Mutating a nanobody against sesame dynein light chain

The target is dynein light chain from Sesamum: MSDYASITSAAQSRGKQVDVKLVEMKRDMMDDAINIAVDALSMFSVHQDVAEYMKKMFDKKHGAPWHCIVGHYFGSYVSHEKDSFIYFHVDNTAVLLYKSGVIVRG

The starting binder is a nanobody: QVQLVESGGGLVQAGGSLRLSCAASGFTVEDDFMAWYRQAPGKEREWVAAIDELENETKYADSVKGRFTISRDNAKNTVYLQMNSLKPEDTAVYYCYVRTDGGYWGQGTQVTVSA

Here is the predicted structure of the unmutated complex.
């Protein structure tokens, strides 16, 4: 509970509500994902641009290859590497981010 | 320790210009995400402009496009917001933000635009 309180408070200071749905990721990486997503959603109106920014940032900071899906209405089911998966909402926008060196089918 | 200090705010008449500065210390801004936000009384803090660390691309809120320009000087570890053609609705406290390690804010600088 306290682990999510500081990151949701930081997002609220930028005018965004965050709801983490499922996470398999170390805390510092989770904080990166959420903060980068909040900033991307301020800068870009097209969800594909948000996903591209997220993927590129995570490849740079945490080692490729990452995959990102952004949208309002989607189902997903994927395979991912250990400690490299998060699914969360920023306001009404769903963000799926995960690392896989194996081709993943959602 | 990370610190952001905004300056350059003040009182200006509509149509005028101001340049805000955000001097950073305790970290290097060279390849970090930096943004300006503003908060009018009784309103939530809103994003104004950003410069990203990936392609140094600048982005602006629709309400300020064509009037405001964000830039940075890595040698001075400083980010700027040039505000032209100011309107009374631009009146707010302006905050500098950096995303490094969980995000940091400056104390803010007041901009007041009189009709």
């Amino acid at each position: 509970m306290s682990d999510y309180a500081s990151i949701t408070s930081a997002a609220q200071s930028r005018g965004k509500q965050v709801d983490v749905k499922l996470v398999e990721m170390k805390r510092d990486m989770m904080d990166d994902a959420i903060n980068i997503a909040v900033d991307a959603l301020s800068m870009f109106s097209v969800h594909q641009d948000v996903a591209e920014y997220m993927k590129k940032m995570f490849d740079k900071k945490h080692g490729a290859p990452w995959h990102c899906i952004v949208g309002h209405y989607f189902g997903s089911y994927v395979s991912h590497e250990k400690d490299s998966f998060i699914y969360f909402h920023v306001d009404n926008t769903a963000v799926l981010l995960y690392k896989s060196g194996v081709i993943v089918r959602g | 320790q990370v610190q952001l200090v905004e300056s350059g705010g003040g009182l200006v008449q509509a149509g005028g210009s101001l340049r805000l500065s955000c001097a950073a210390s305790g970290f290097t801004v060279e390849d970090d995400f930096m943004a300006w936000y503003r908060q009018a009384p009784g309103k939530e803090r809103e994003w104004v402009a950003a410069i990203d660390e990936l392609e140094n691309e600048t982005k602006y809120a629709d309400s300020v496009k064509g009037r405001f320009t964000i830039s940075r000087d890595n040698a001075k570890n400083t980010v700027y917001l040039q505000m032209n053609s100011l309107k009374p609705e631009d009146t707010a406290v302006y905050y500098c933000y950096v995303r490094t390690d969980g995000g940091y804010w400056g104390q803010g600088t007041q901009v007041t635009v009189s009709a």

The site is mostly helical. It includes the target's Ala10, Ser13 and Arg14, a stretch from Asn35 to the loop residue Phe44, and another from Tyr53 to Lys61. Each chain is numbered sequentially, without an antibody numbering scheme. All structures and changes in binding here are predictions, not measurements. Each variant is made from the running best and compared with it.

What does Glu53→Gly/Tyr97→Ser do? In CDR2, Glu53 hydrogen-bonds to target Tyr53 and touches Met57; in CDR3, Tyr97 packs against and hydrogen-bonds to target Arg14.

Result: The variant is predicted to bind much more weakly, with no reliable pose. Shrinking both side chains probably removes support at separate parts of the site.

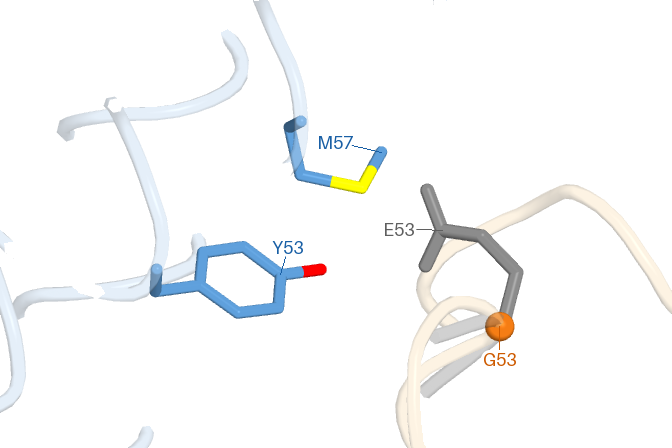
Glu53→Gly beside target Tyr53 and Met57, with the old side chain gray, the new residue orange and the target blue. Throughout, dashed lines are the polar contacts of just the one model drawn; the text follows the consensus of the predictions, so the two can differ.

How does Asp52→Asn/Arg99→Met fare? Asp52 in CDR2 touches target Tyr53. Arg99 in CDR3 forms a salt bridge with target Asp39, hydrogen-bonds to Tyr53 and contacts Asn35 and Ile36.

Result: Predicted binding is far weaker, and the pose is uncertain. Methionine cannot form the salt bridge, a plausible cost, though Asn52 may also contribute.

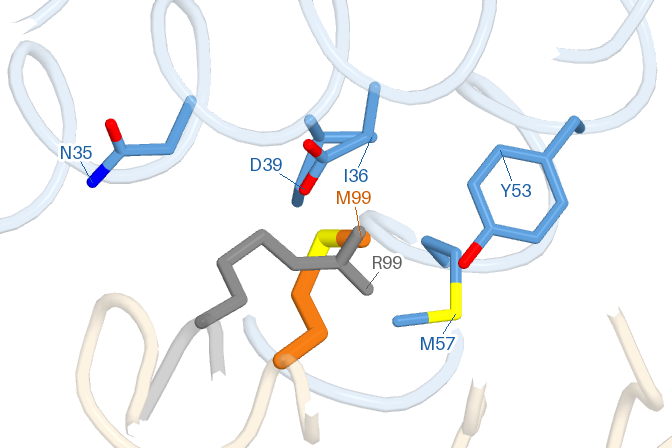
Arg99→Met with target Asn35, Ile36, Asp39, Tyr53 and Met57.

What about Thr58→Ala/Tyr97→Phe? Thr58 in CDR2 has no stable target contact, while Tyr97 meets target Arg14.

Result: This pair is predicted to bind more tightly and becomes the running best. Ala58 makes no lasting contact; Phe97 loses the hydrogen bond but still packs on Arg14, suggesting the ring matters more than the hydroxyl. Binder Asp52 gains target Met43, Arg99 loses target Ile36 and Tyr53, and Glu53 now bonds to Tyr53 through backbone. Neither mutation can be credited alone.

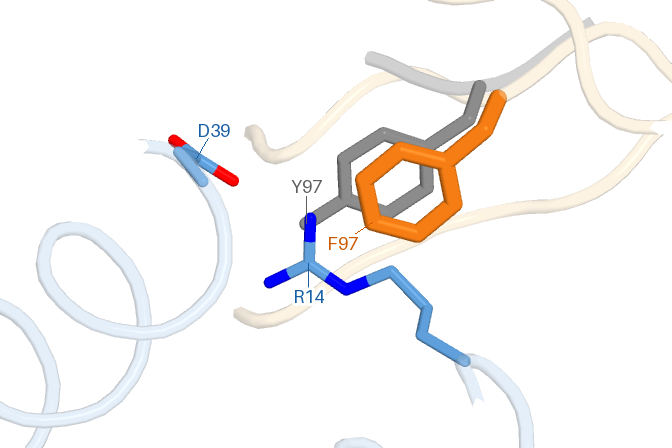
Tyr97→Phe with target Arg14 and Asp39.

What happens with Glu53→Asp? Glu53 has its backbone hydrogen bond to target Tyr53, touches Met57 and lies near the like-charged Asp39.

Result: The binder is predicted to bind more weakly. Asp53 hydrogen-bonds to Tyr53, keeps Met57 and adds a backbone hydrogen bond with target Lys60, so the contacts leave the decline unexplained.

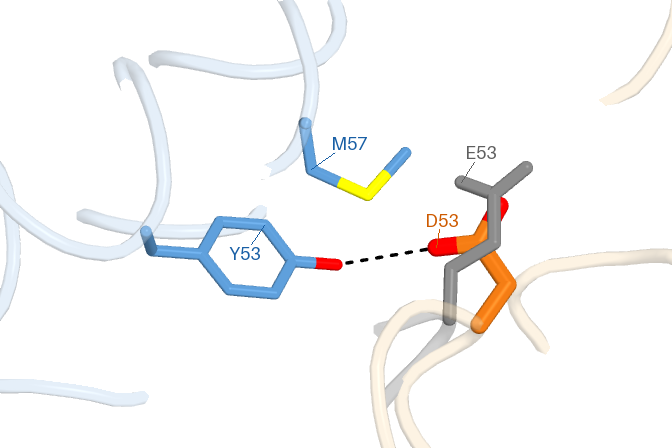
Glu53→Asp with target Tyr53 and Met57.

How does Leu54→Ala/Gly102→Arg compare? Leu54 in CDR2 rests on target Tyr53, Lys56 and Met57; Gly102 in CDR3 grazes target Ala10 and Asn35.

Result: Much weaker binding is predicted. Neither new residue holds a target contact, and framework Tyr37 loses target Arg14. Alanine is probably too short to cover leucine's patch, though Arg102 may share the blame.

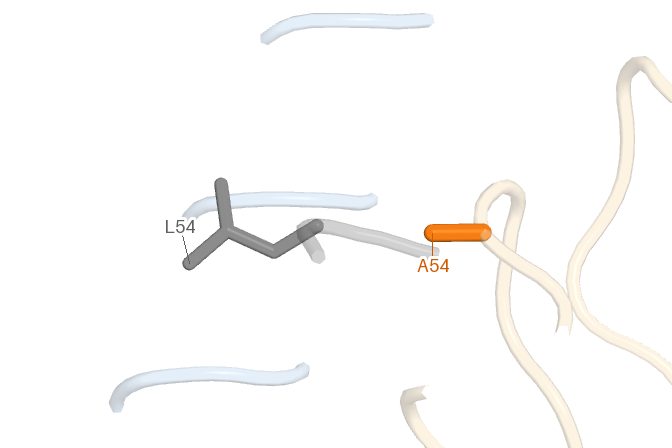
Leu54→Ala, with the old binder laid onto the new pose and no target residue near enough to draw.

What follows from Lys59→Arg? This CDR2 lysine lies against target Met43 and Phe44.

Result: The prediction is weaker binding. Arginine keeps both contacts, but the backbone hydrogen bond between binder Glu53 and target Tyr53 disappears. The broader side chain may nudge CDR2 out of place.

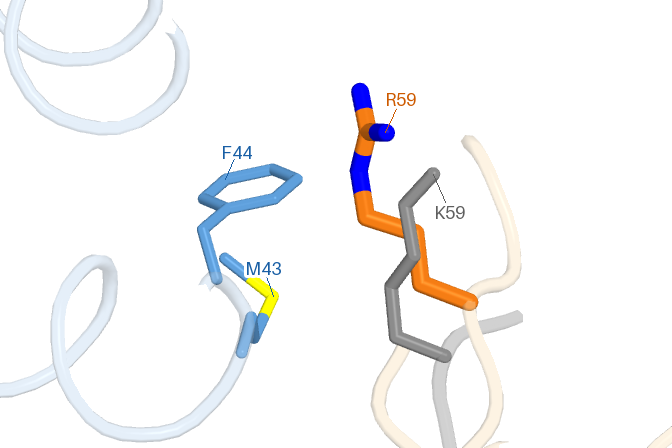
Lys59→Arg with target Met43 and Phe44.

What does Phe33→Pro/Phe97→Leu do? Phe33 in CDR1 packs against target Asp39 and Met43, and Phe97 against Arg14.

Result: The variant is predicted to bind far more weakly, and no trustworthy pose emerges. Both flat aromatic faces are gone, and proline may also distort the backbone.

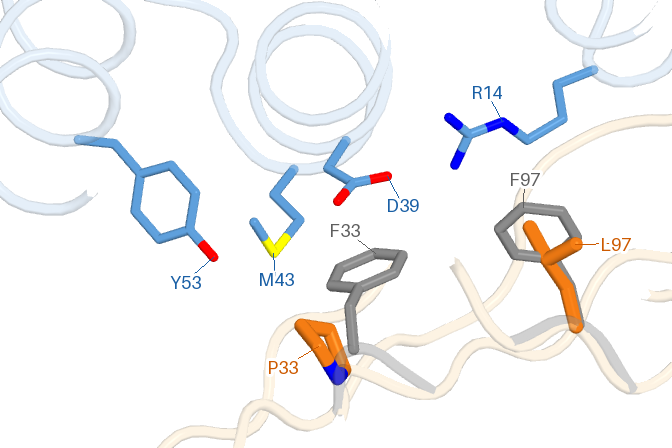
Phe33→Pro/Phe97→Leu laid onto the earlier pose, with target Arg14, Asp39, Met43 and Tyr53.

What about Asn56→Gly? This CDR2 asparagine has no consistent contact with the target.

Result: Tighter binding is predicted, making this the running best. Gly56 also stays off the target, but binder Glu53 gains a salt bridge with target Lys61. Glycine may let the loop turn more comfortably.

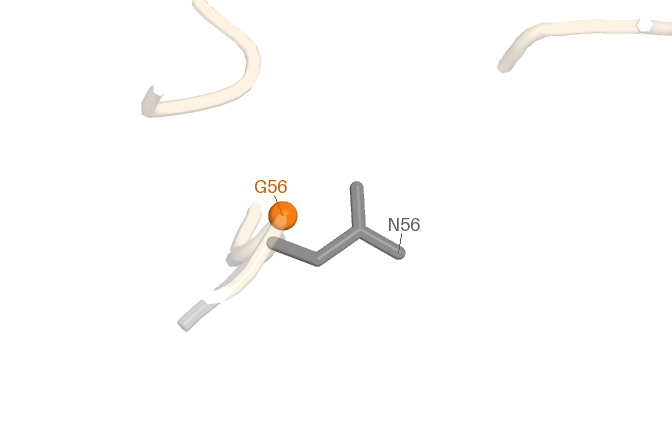
Asn56→Gly, with no target residue near enough to draw.

How does Ala50→Phe fare? Ala50 in CDR2 sits against target Met43.

Result: It is predicted to bind much more weakly. Phe50 reaches target Met43, Phe44 and Tyr53, but the pose shifts. Despite new contacts elsewhere, binder Phe33 loses target Asp39, and framework Tyr37 and Trp47 lose Arg14 and Ser42. The ring seems too bulky for the original fit.

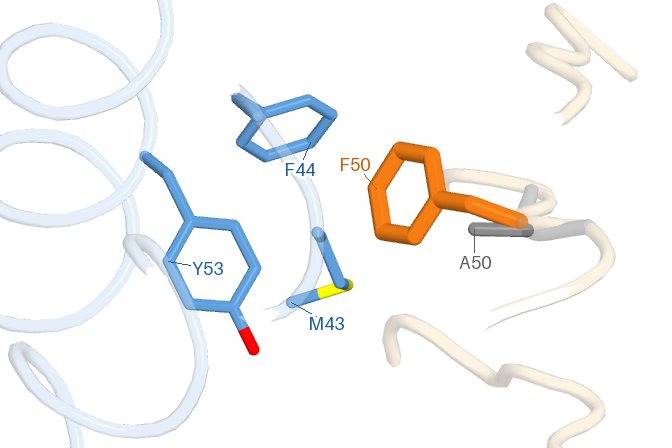
Ala50→Phe with target Met43, Phe44 and Tyr53, the old binder laid onto the new pose.

What happens with Phe33→Leu/Lys59→Arg? Phe33 covers target Asp39 and Met43; Lys59 touches Met43 and Phe44.

Result: Predicted binding weakens sharply. Leu33 keeps its partners, but binder Arg59 and Asp52 lose Met43, and Glu53 loses its backbone bond to target Tyr53. Arg59 alone cost less in an earlier background, so leucine probably adds to the damage.

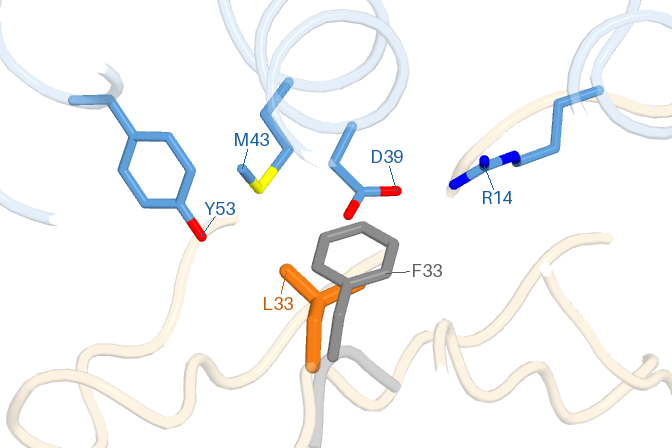
Phe33→Leu with target Arg14, Asp39, Met43 and Tyr53.

How does Phe97→Trp compare? Phe97 lies on target Arg14.

Result: This variant is predicted to bind more weakly. Trp97 keeps Arg14 and hydrogen-bonds to target Ser13, but the binder shifts. It gains contacts with target Ala10, Lys60 and Lys61, while its Ala50 and Asp52 leave Met43 and Asp52 also leaves Tyr53. The larger ring apparently unseats CDR2.

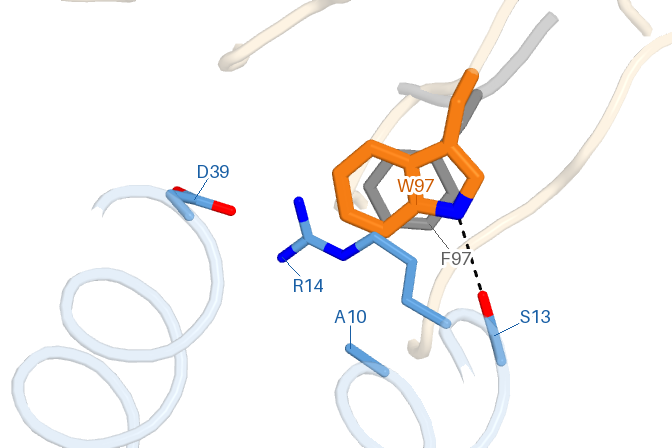
Phe97→Trp with target Ala10, Ser13, Arg14 and Asp39.

What follows from Asp52→Ile/Phe97→Ser? Asp52 contacts target Met43 and Tyr53, and Phe97 contacts Arg14.

Result: The binder is predicted to bind far more weakly, in a different pose. Ile52 touches target Lys56 instead, and Ser97 has no stable partner. Losing the ring on Arg14 may help dislodge the binder, but the mutations are not tested separately.

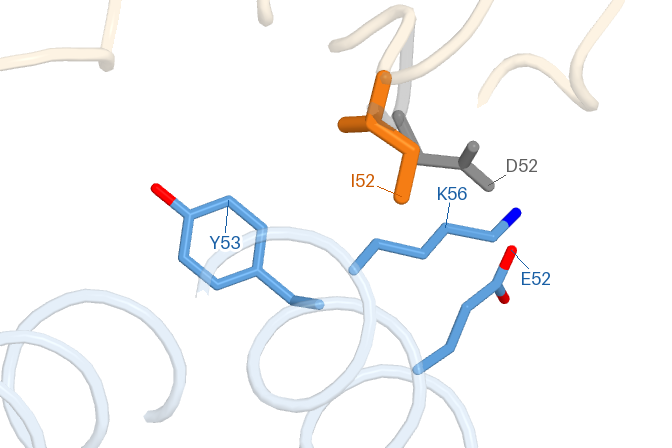
Asp52→Ile with target Glu52, Tyr53 and Lys56, the old binder laid onto the new pose.

What does Phe33→Tyr/Ala50→Trp do? Both original residues touch target Met43, and Phe33 also meets Asp39.

Result: Much weaker binding is predicted, without a dependable pose. Tryptophan probably crowds Met43, consistent with Ala50→Phe, although tyrosine's hydroxyl could also interfere.

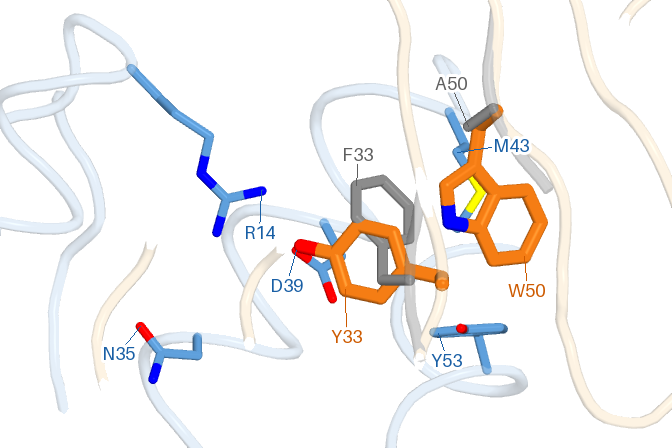
Phe33→Tyr/Ala50→Trp laid onto the earlier pose, with target Arg14, Asn35, Asp39, Met43 and Tyr53.

What about Asp32→Asn/Gly103→Val? Asp32 in CDR1 has no stable target contact; Gly103 in CDR3 only brushes target Ala10.

Result: The pair is predicted to bind more tightly and takes over as the running best. Val103 packs against Ala10, Asn32 stays unengaged, and binder Glu53 loses its salt bridge with target Lys61. Added hydrophobic packing is a plausible reason, but removing the charge at 32 could also help.

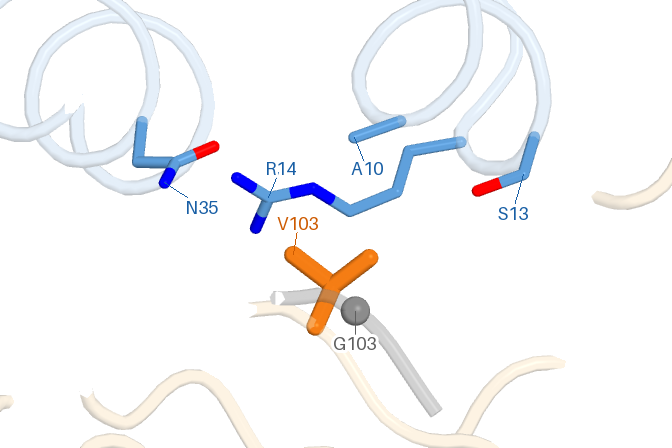
Gly103→Val with target Ala10, Ser13, Arg14 and Asn35.

How does Phe33→Tyr/Arg99→Lys fare? Phe33 rests on target Asp39 and Met43. Arg99 pairs with Asp39, touches Asn35 and lies near the target's like-charged Lys61.

Result: Predicted binding is far weaker, with the pose unresolved. Lysine keeps the charge but may lack arginine's reach and hydrogen-bonding geometry; alternatively, Tyr33 may fit poorly.

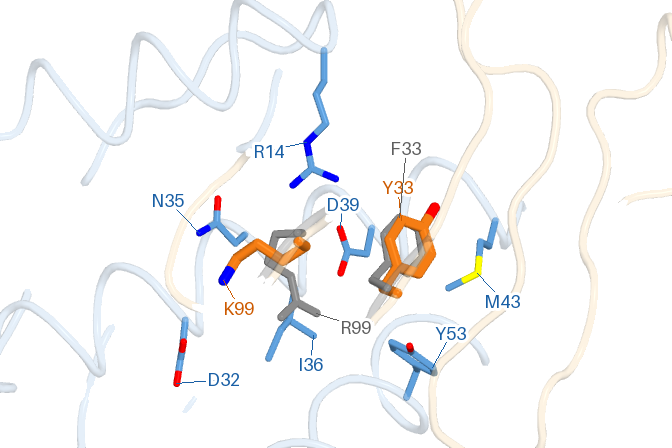
Phe33→Tyr/Arg99→Lys laid onto the earlier pose, with nearby target residues including Asn35, Asp39 and Met43.

What happens with Phe33→Ala/Val103→Ala? Phe33 covers target Asp39 and Met43, while Val103 meets Ala10.

Result: This variant is predicted to bind much more weakly and has no convincing pose. Trimming both side chains likely leaves gaps in the packing.

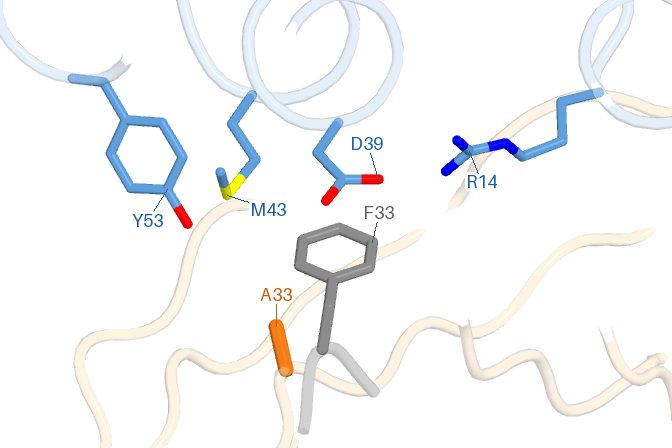
Phe33→Ala laid onto the earlier pose, with target Arg14, Asp39, Met43 and Tyr53.

The best design carries Asp32→Asn/Asn56→Gly/Thr58→Ala/Tyr97→Phe/Gly103→Val. It has a confidently modelled interface and is predicted to bind much more tightly than the start.

Its sequence is: QVQLVESGGGLVQAGGSLRLSCAASGFTVEDNFMAWYRQAPGKEREWVAAIDELEGEAKYADSVKGRFTISRDNAKNTVYLQMNSLKPEDTAVYYCFVRTDGVYWGQGTQVTVSA

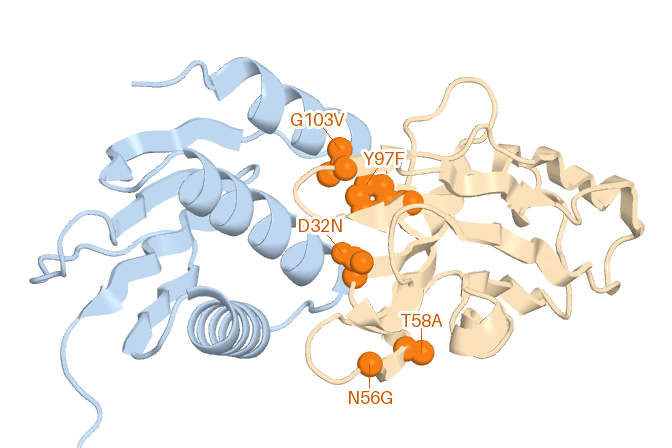
The final complex, with the target pale blue, the binder pale orange and the changed side chains as orange spheres.

Against this target, the predictions favor close packing around its Met43, supplied by binder Phe33, Trp47, a small Ala50, Asp52 and Lys59. They favor Phe97, alongside framework Tyr37 and Trp105, against target Arg14, and Arg99 paired with target Asp39. Binder Glu53 and a hydrophobic Leu54 suit the helix bearing target Tyr53 and Met57, helped indirectly by Gly56, while Val103 suits target Ala10. The evidence for positions 33, 52, 54, 99 and 103 comes only from paired mutations.

The predictions disfavor bulk at binder position 50, aspartate at 53, arginine at 59, tryptophan at 97, and trimming the side chains that pack on the target. Extra contacts appear to be a poor trade when they shift the binder off its original fit.